Substitutions in a nanobody against ribonuclease P protein

The target is the ribonuclease P protein component of Mycoplasmopsis pulmonis.

Target sequence: MKKIYHIRKNWEFQAIINSKRQVISKNLIFYYQRNNTFKIGVSIPKKFAGAVKRNFYKRQIMAILRDIQDLTNLEYKIVMIVRKNFMALDFLEKKKEIQKMLERFKNEKRK

Starting nanobody, numbered sequentially along the chain rather than by an antibody scheme: EVQLVESGGGLVQPGGSLRLSCAASGYTGTFLAMGWYRQAPGKGREFVAAILDDGDTYYADSVKGRFTISRDNSKNTVYLQMNSLRAEDTAVYYCAAVKEDGFEYDYWGQGTQVTVSS

Folding the sequences together gives this model.
């Protein structure tokens, strides 16, 4: 089973956010850099939820990410920031939006 | 046709302030995001700040606490208030926008020069 590497260190989150590269949808923002292995970190802004709920939603998103095929073939480090519209989505809608955003990212960056 | 026009650049001493403006024309929808990138000589463009259609703001770490992005009530003009300017802030500053159903910053202004020098 392929392992998804997570961005855990604050300095790595900050480095990616300052990387000059941002893509945006109604529900999600990706900051990204090229990287030989796939890494992903999830950020839920403090203004959307308290710490307990942010940890719950982060675990929910991580479970969704584990279920996506071929994700580890992306040669990028990504910080995913959820937007306010995302917080109103139910679980299936969150899954679909994350899948859609990642597929769009993969297709547009393949070139 | 969409046009983005920057203004407000100039020469300023370290510690000084400047306010950049970017006016959008030729677009009747709401931009998903408007923001600022900058490019120093010999370097690639880098993200500075963005304001999204819901009013949320995002900043590069190097400018947090010193720069403030805002927009007017019509949402077609954005501003970048730059305080406590440093020599490393010297760059051409570009306004950029993501249309409502876009993904990347596809609309760019011509740029305005900011020079911080004693």
């Amino acid at each position: 089973m392929k392992k998804i590497y997570h961005i855990r260190k604050n300095w790595e989150f900050q480095a990616i956010i300052n990387s000059k590269r941002q893509v945006i949808s109604k529900n999600l923002i990706f900051y990204y850099q090229r990287n030989n292995t796939f890494k992903i970190g999830v950020s839920i802004p403090k203004k959307f939820a308290g710490a307990v709920k942010r940890n719950f939603y982060k675990r929910q998103i991580m479970a969704i990410l584990r279920d996506i095929q071929d994700l580890t073939n992306l040669e990028y480090k990504i910080v995913m920031i959820v937007r306010k519209n995302f917080m109103a989505l139910d679980f299936l809608e969150k899954k679909k939006e994350i899948q859609k955003m990642l597929e769009r990212f993969k297709n547009e960056k393949r070139k | 046709e969409v046009q983005l026009v920057e203004s407000g650049g100039g020469l300023v001493q370290p510690g000084g302030s400047l306010r950049l403006s970017c006016a959008a024309s030729g677009y009747t929808g709401t931009f998903l995001a408007m923001g600022w990138y900058r490019q120093a000589p010999g370097k690639g463009r880098e993200f500075v700040a963005a304001i999204l259609d819901d009013g949320d703001t995002y900043y590069a770490d190097s400018v947090k606490g010193r720069f403030t992005i805002s927009r007017d009530n019509s949402k077609n003009t954005v501003y970048l208030q730059m305080n406590s300017l440093r020599a490393e802030d010297t760059a051409v500053y570009y306004c950029a926008a993501v249309k409502e159903d876009g993904f990347e910053y596809d609309y760019w202004g011509q740029g305005t020069q900011v020079t911080v020098s004693s």

All structures and outcomes described here are computed predictions, not laboratory measurements.

1. The first variant carries p.Leu52Trp and p.Tyr58Trp in CDR2, and it ranks far worse than the starting design, which remains the reference. In that design, binder Leu52 lies against target Ile29 and Arg83, and binder Tyr58 also rests on Ile29. The variant has no reliable modelled pose. Two indole rings may be too much to fit around the same isoleucine, but the effects of the two cannot be separated.

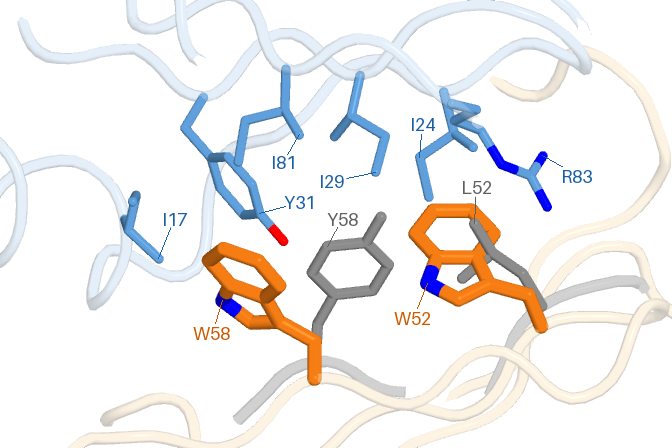
Substitutions p.Leu52Trp and p.Tyr58Trp near target Ile24, Ile29, Tyr31 and Arg83, with old side chains in gray, new ones in orange and target residues in blue. Only one of the repeated predictions is pictured each time, with dashes for its possible hydrogen bonds; a bond that most other predictions lack is treated as absent in the text.

2. With p.Asp53Gln in CDR2 and p.Phe103Asp and p.Glu104Val in CDR3, predicted binding is much weaker. In the reference, binder Asp53 and Glu104 form salt bridges with target Arg83 and Lys109, respectively. Binder Phe103 sits against target Val23, Met101, Arg104, Phe105 and Glu108, while its backbone hydrogen-bonds to that of Ile24. The substitutions remove the salt-bridging charges and offer a carboxylate to a largely nonpolar patch. Any of these could contribute, and the variant cannot be placed with confidence.

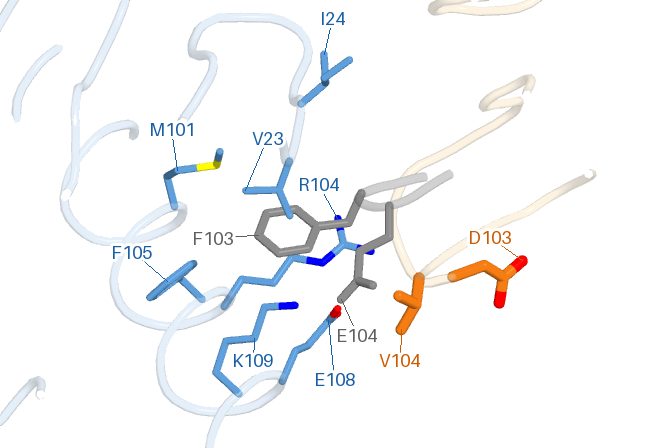
Substitutions p.Phe103Asp and p.Glu104Val laid onto the reference pose, near target Val23, Met101, Phe105, Glu108 and Lys109.

3. The single CDR1 substitution p.Leu32Phe is predicted to be very harmful. Binder Leu32 fits against target Ile24, Ser25 and Lys26, whereas the phenylalanine variant yields no dependable complex. Both side chains are hydrophobic, so shape is the likelier issue: a rigid ring may not fit where a smaller, branched chain does.

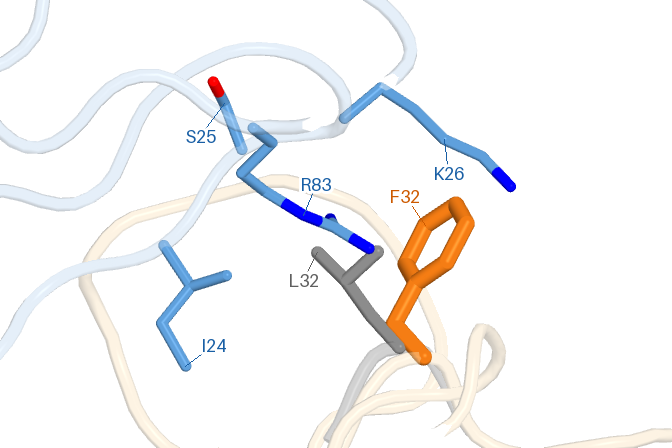
Substitution p.Leu32Phe laid onto the reference pose, beside target Ile24, Ser25 and Lys26.

4. Combining p.Tyr58Trp with the CDR3 substitutions p.Asp101Asn and p.Gly102Asp sends computed binding sharply down. Binder Tyr58 originally contacts target Ile29, while Asp101 and Gly102 only graze target Arg104, with Gly102 also brushing Ile24. No trustworthy pose emerges to show what replaces these contacts. Both variants containing Trp58 fare badly, which casts suspicion on it, although neither tests it alone.

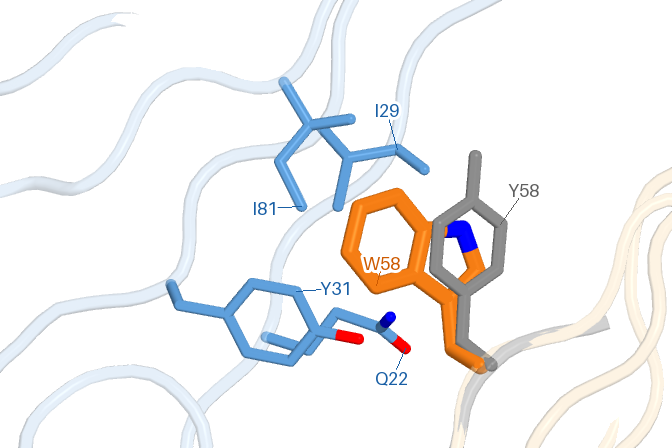
Substitution p.Tyr58Trp laid onto the reference pose, with target Gln22, Ile29, Tyr31 and Ile81.

5. Predicted affinity falls steeply with p.Leu32Lys, p.Val98Met and p.Glu100Asp. In the reference, binder Val98 and Glu100, both in CDR3, make only glancing contact with target Ile24 and Lys26, respectively. Lysine at binder position 32 would bring a positive charge next to nonpolar Ile24 and positive Lys26. That is a plausible liability, but the pose is uncertain and the other substitutions may share the responsibility. The starting design is still the reference.

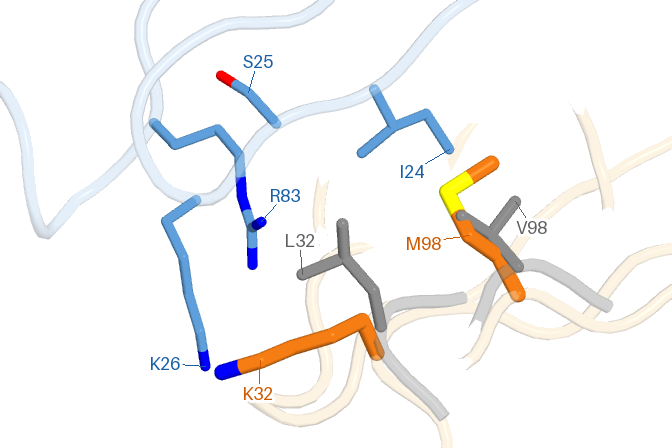
Substitutions p.Leu32Lys and p.Val98Met laid onto the reference pose, near target Ile24, Ser25 and Lys26.

6. The variant with p.Leu52Phe, p.Gly102Tyr and p.Phe103Asn ranks better and becomes the reference. Binder Phe52 keeps the leucine's contacts with target Ile29 and Arg83 and also reaches Ile24. Where the glycine hardly met the target, binder Tyr102 lies against Ser25, Glu97, Lys100 and Met101, hydrogen-bonds to Glu97, and pairs its backbone with that of Ile24. Binder Asn103 gives up the phenylalanine's packing but retains its backbone bond to Ile24. In effect, the aromatic contact with the target helix moves one position along CDR3, to a residue suited to both nonpolar and polar partners. The pose also shifts. Binder Glu46 and Phe47 leave target Lys20, Phe47 engages Ile17 and Asn18, and binder Arg45 comes near the like charge of Lys20. The salt bridge from binder Asp53 to target Arg83 is lost. The net gain belongs to the three substitutions together.

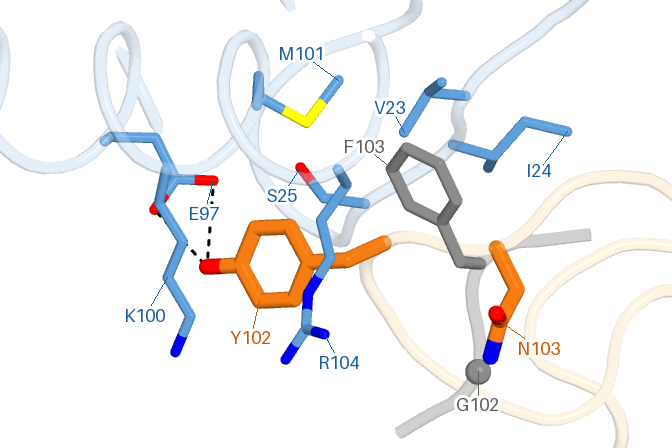
Substitutions p.Phe103Asn and p.Gly102Tyr among target Val23, Ile24, Glu97, Lys100, Met101 and Arg104.

7. Introducing p.Val98Leu, p.Tyr102Trp and p.Asn103Tyr makes predicted binding far weaker. In the reference, binder Val98 rests on target Ile24, and positions 102 and 103 both bond to its backbone. All three replacements are larger, and tryptophan lacks the hydroxyl that tyrosine can offer target Glu97. Crowding is a reasonable inference, though no convincing pose is available to confirm it.

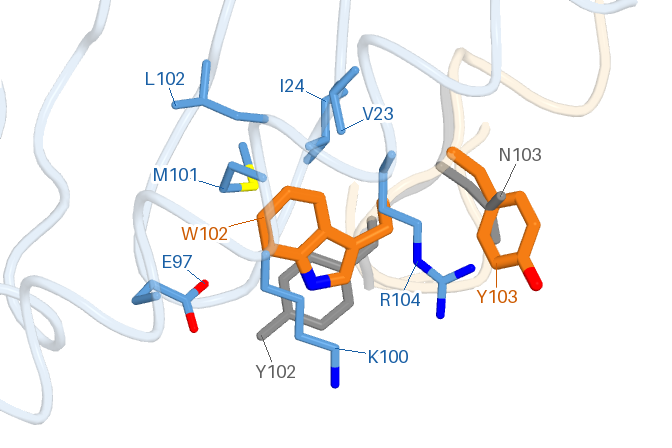
Substitutions p.Tyr102Trp and p.Asn103Tyr laid onto the reference pose, near target Ile24, Glu97, Met101 and Arg104.

8. Together, p.Asp101Asn and p.Glu104Ser are predicted to be helpful, and both are carried into the new reference. Binder Asn101 preserves the aspartate's contact with target Ser25 and its hydrogen bond to the Lys26 backbone, although it packs less against Lys26. Binder Glu104 lay close to the like charge of target Glu108, whereas serine is neutral and touches Gln22. Binder Tyr102 also gains a backbone hydrogen bond with target Arg104. Relief of repulsion may explain the gain, but neither substitution is isolated here.

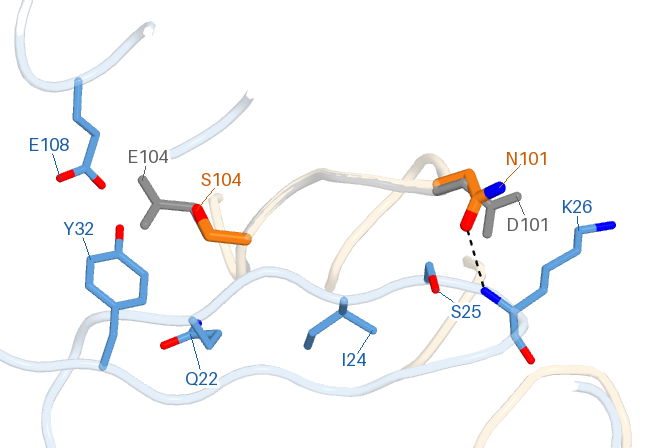
Substitutions p.Asp101Asn and p.Glu104Ser with target Gln22, Ser25, Lys26 and Glu108.

9. Predicted affinity rises with p.Asn103Ser alone, and this variant takes over as the reference. Serine makes the same backbone hydrogen bond to target Ile24 as asparagine, so the differences lie in its neighbors. Binder Asn101 now packs against target Lys26, and binder Tyr105 gains a backbone hydrogen bond with Gln22 while losing contact with Ile24. The smaller side chain may let CDR3 settle more comfortably along the target strand.

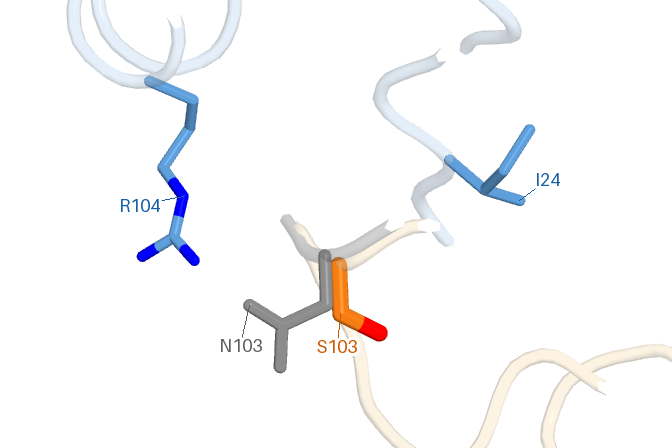
Substitution p.Asn103Ser beside target Ile24 and Arg104.

10. A variant bearing p.Leu32Thr, p.Asp54Leu and p.Ser103Gly ranks far worse. Binder Thr32 still reaches target Ile24 but not Ser25, and Leu54 merely leans on target Arg83, where aspartate formed a salt bridge. Binder Gly103 bonds to the backbone of target Gln22 instead of Ile24, and the pose shifts. Binder Asp56 loses its salt bridge with target Lys47, Val98 leaves Ile24, and Arg45 leaves Lys20. New contacts from binder Tyr37 to target Ile17 and Lys20, and a restored bridge from Asp53 to Arg83, apparently do not compensate. The loss cannot be assigned to any one substitution.

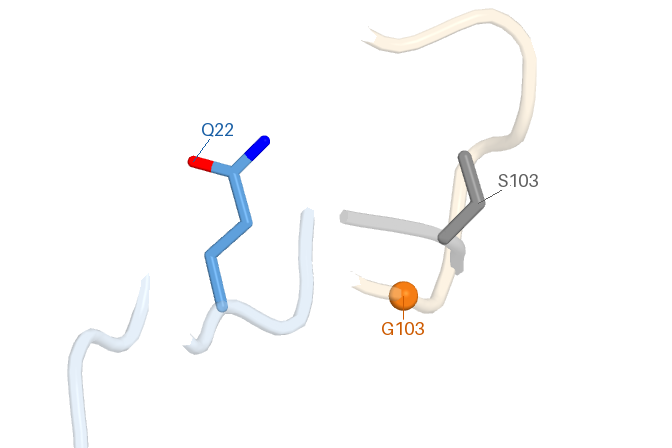
Substitution p.Ser103Gly near target Gln22, with the previous binder laid onto the new pose.

11. With p.Ser104Leu, computed binding goes down by a wide margin. Binder Ser104 only skims target Gln22 and Ile24, whereas leucine reaches target Phe105. Binder Tyr37 gains a hydrogen bond to Gln22, and binder Tyr105 loses its backbone bond with that residue. The added hydrophobic contact looks favorable, and these changes do not readily explain so large a drop. The longer side chain may strain the loop.

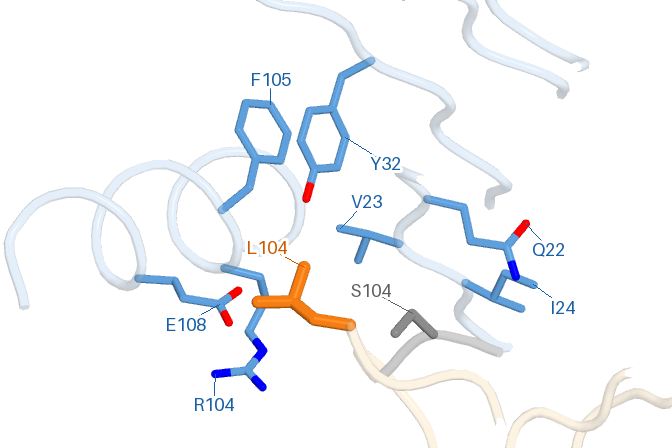
Substitution p.Ser104Leu near target Gln22, Val23, Phe105 and Glu108.

12. The substitution p.Asn101Glu is predicted to be harmless, ranking about level with the reference, which keeps asparagine. Binder Glu101 maintains the packing on target Ser25 and Lys26 and the hydrogen bond to the Lys26 backbone. Its charge lies near that of target Glu97, with no evident net cost. The position seems to depend more on preserving these contacts than on being neutral.

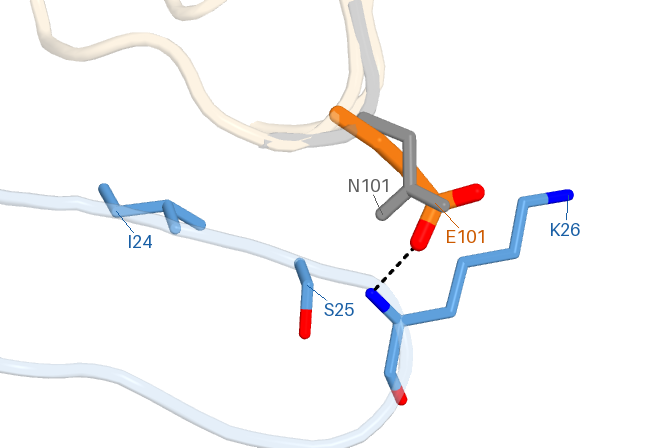
Substitution p.Asn101Glu beside target Ile24, Ser25 and Lys26.

13. Pairing p.Phe52Ile with p.Tyr102Gly lowers predicted affinity greatly. In the reference, binder Phe52 covers target Ile24, Ile29 and Arg83, while Tyr102 spans Ser25 and the helix residues Glu97, Lys100, Met101 and Arg104. Without either ring, the model finds no secure placement. Lost packing is the likely cause, but this variant does not show how much each ring contributes.

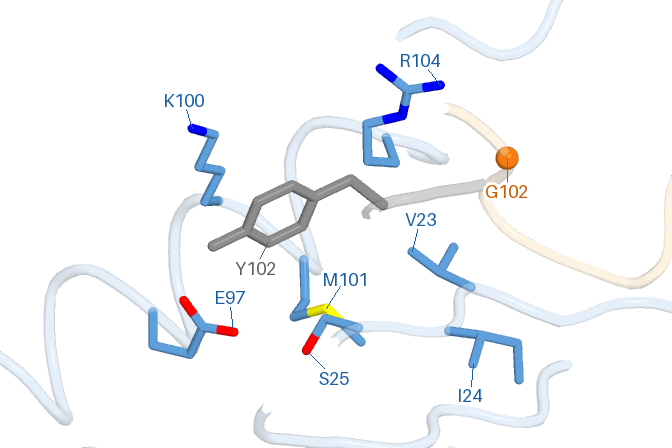
Substitution p.Tyr102Gly laid onto the reference pose, near target Ser25, Glu97, Lys100, Met101 and Arg104.

14. Computed binding is essentially unchanged by p.Ser104Pro, and the reference retains serine. Binder Pro104 packs against target Gln22, which the serine only brushes, and binder Tyr105 loses its backbone bond with Gln22. The same bond disappears with Leu104, so its loss alone is unlikely to explain that much poorer result. Compactness, which serine and proline share, may be what this position requires.

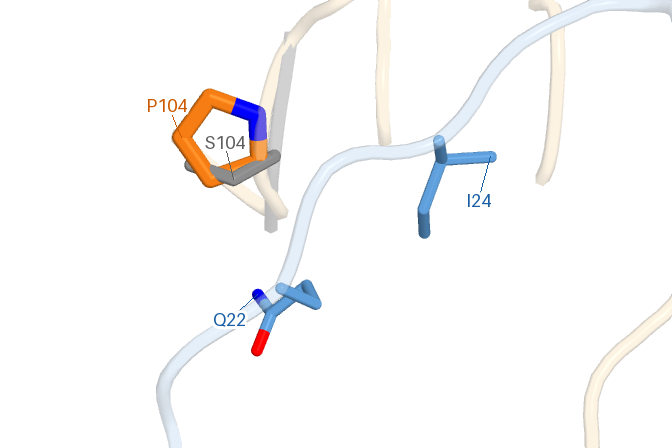
Substitution p.Ser104Pro next to target Gln22 and Ile24.

15. On its own, p.Tyr102Gly is predicted to be severely harmful. Binder Gly102 keeps the backbone pairing with target Ile24 but loses the hydrogen bonds with Glu97 and Arg104 and all the ring's packing. Binder Asn101 also stops packing on target Lys26, and Tyr105 trades its backbone bond with Gln22 for contact with Ile24. This variant isolates the tyrosine and suggests that backbone pairing cannot make up for its side chain.

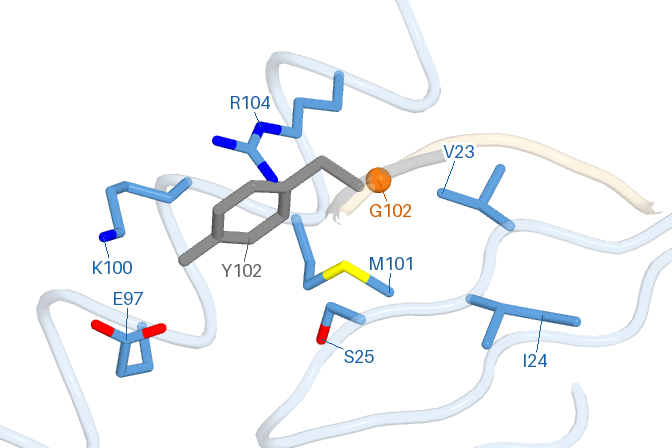
Substitution p.Tyr102Gly with target Ile24, Ser25, Glu97, Lys100, Met101 and Arg104.

16. Restoring the original residue through p.Ser103Phe gives much weaker predicted binding. Binder Phe103 holds the backbone bond to target Ile24 but recovers none of the packing it had in the starting design. Binder Asn101 loses its packing on target Lys26, and Tyr105 again exchanges its Gln22 backbone bond for contact with Ile24. Tyr102 now occupies part of the helix surface that Phe103 once used, so a second ring probably has nowhere useful to go.

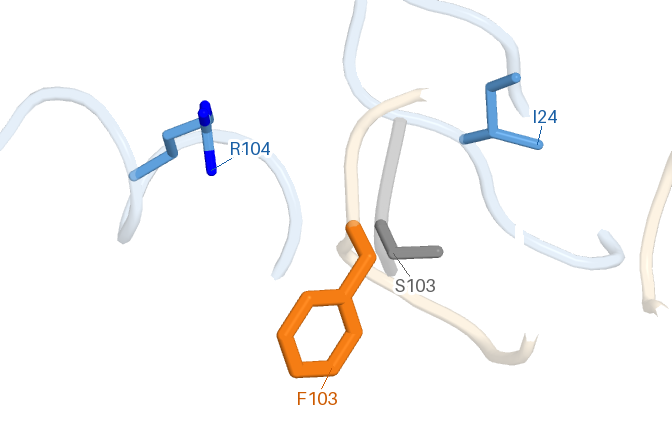
Substitution p.Ser103Phe beside target Ile24 and Arg104.

The best design overall is variant 9, which ranks far better than the start and has a confidently predicted interface. Relative to the starting nanobody, it carries p.Leu52Phe, p.Asp101Asn, p.Gly102Tyr, p.Phe103Ser and p.Glu104Ser.

Final sequence: EVQLVESGGGLVQPGGSLRLSCAASGYTGTFLAMGWYRQAPGKGREFVAAIFDDGDTYYADSVKGRFTISRDNSKNTVYLQMNSLRAEDTAVYYCAAVKENYSSYDYWGQGTQVTVSS

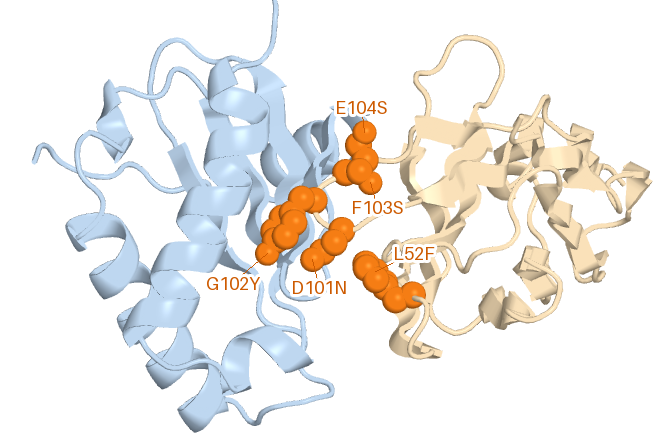
The whole final complex, with the target in pale blue, the binder in pale orange and the side chains that differ from the start as orange spheres.

The predictions favor a binder whose CDR3 runs along the target strand from Gln22 to Ile24, pairing with the Ile24 backbone through positions 102 and 103. The best-supported side chain is binder Tyr102, which lies against target Lys100, Met101 and Arg104 and hydrogen-bonds to Glu97. Its neighbors do best when modest in size, with serine at 103 and serine or proline at 104. Position 101 accepts asparagine or glutamate, either of which bonds to the target's Lys26 backbone.

Around this core, the favored design covers target Ile24, Ile29 and Ile81 with the hydrophobic side chains of binder Leu32, Phe52, Tyr58 and Val98, while framework Phe47 meets target Ile17. Binder Asp54 and Asp56 supply negative charge to target Arg83, and Asp56 also to Lys47, although these bridges are not tested singly. The predictions argue against phenylalanine at binder position 32, leucine at 104, removal of the Tyr102 side chain and a second ring beside it at 103. Tryptophan at 52, 58 or 102 and an acid close to target Glu108 also look unfavorable, on the weaker evidence of combined substitutions.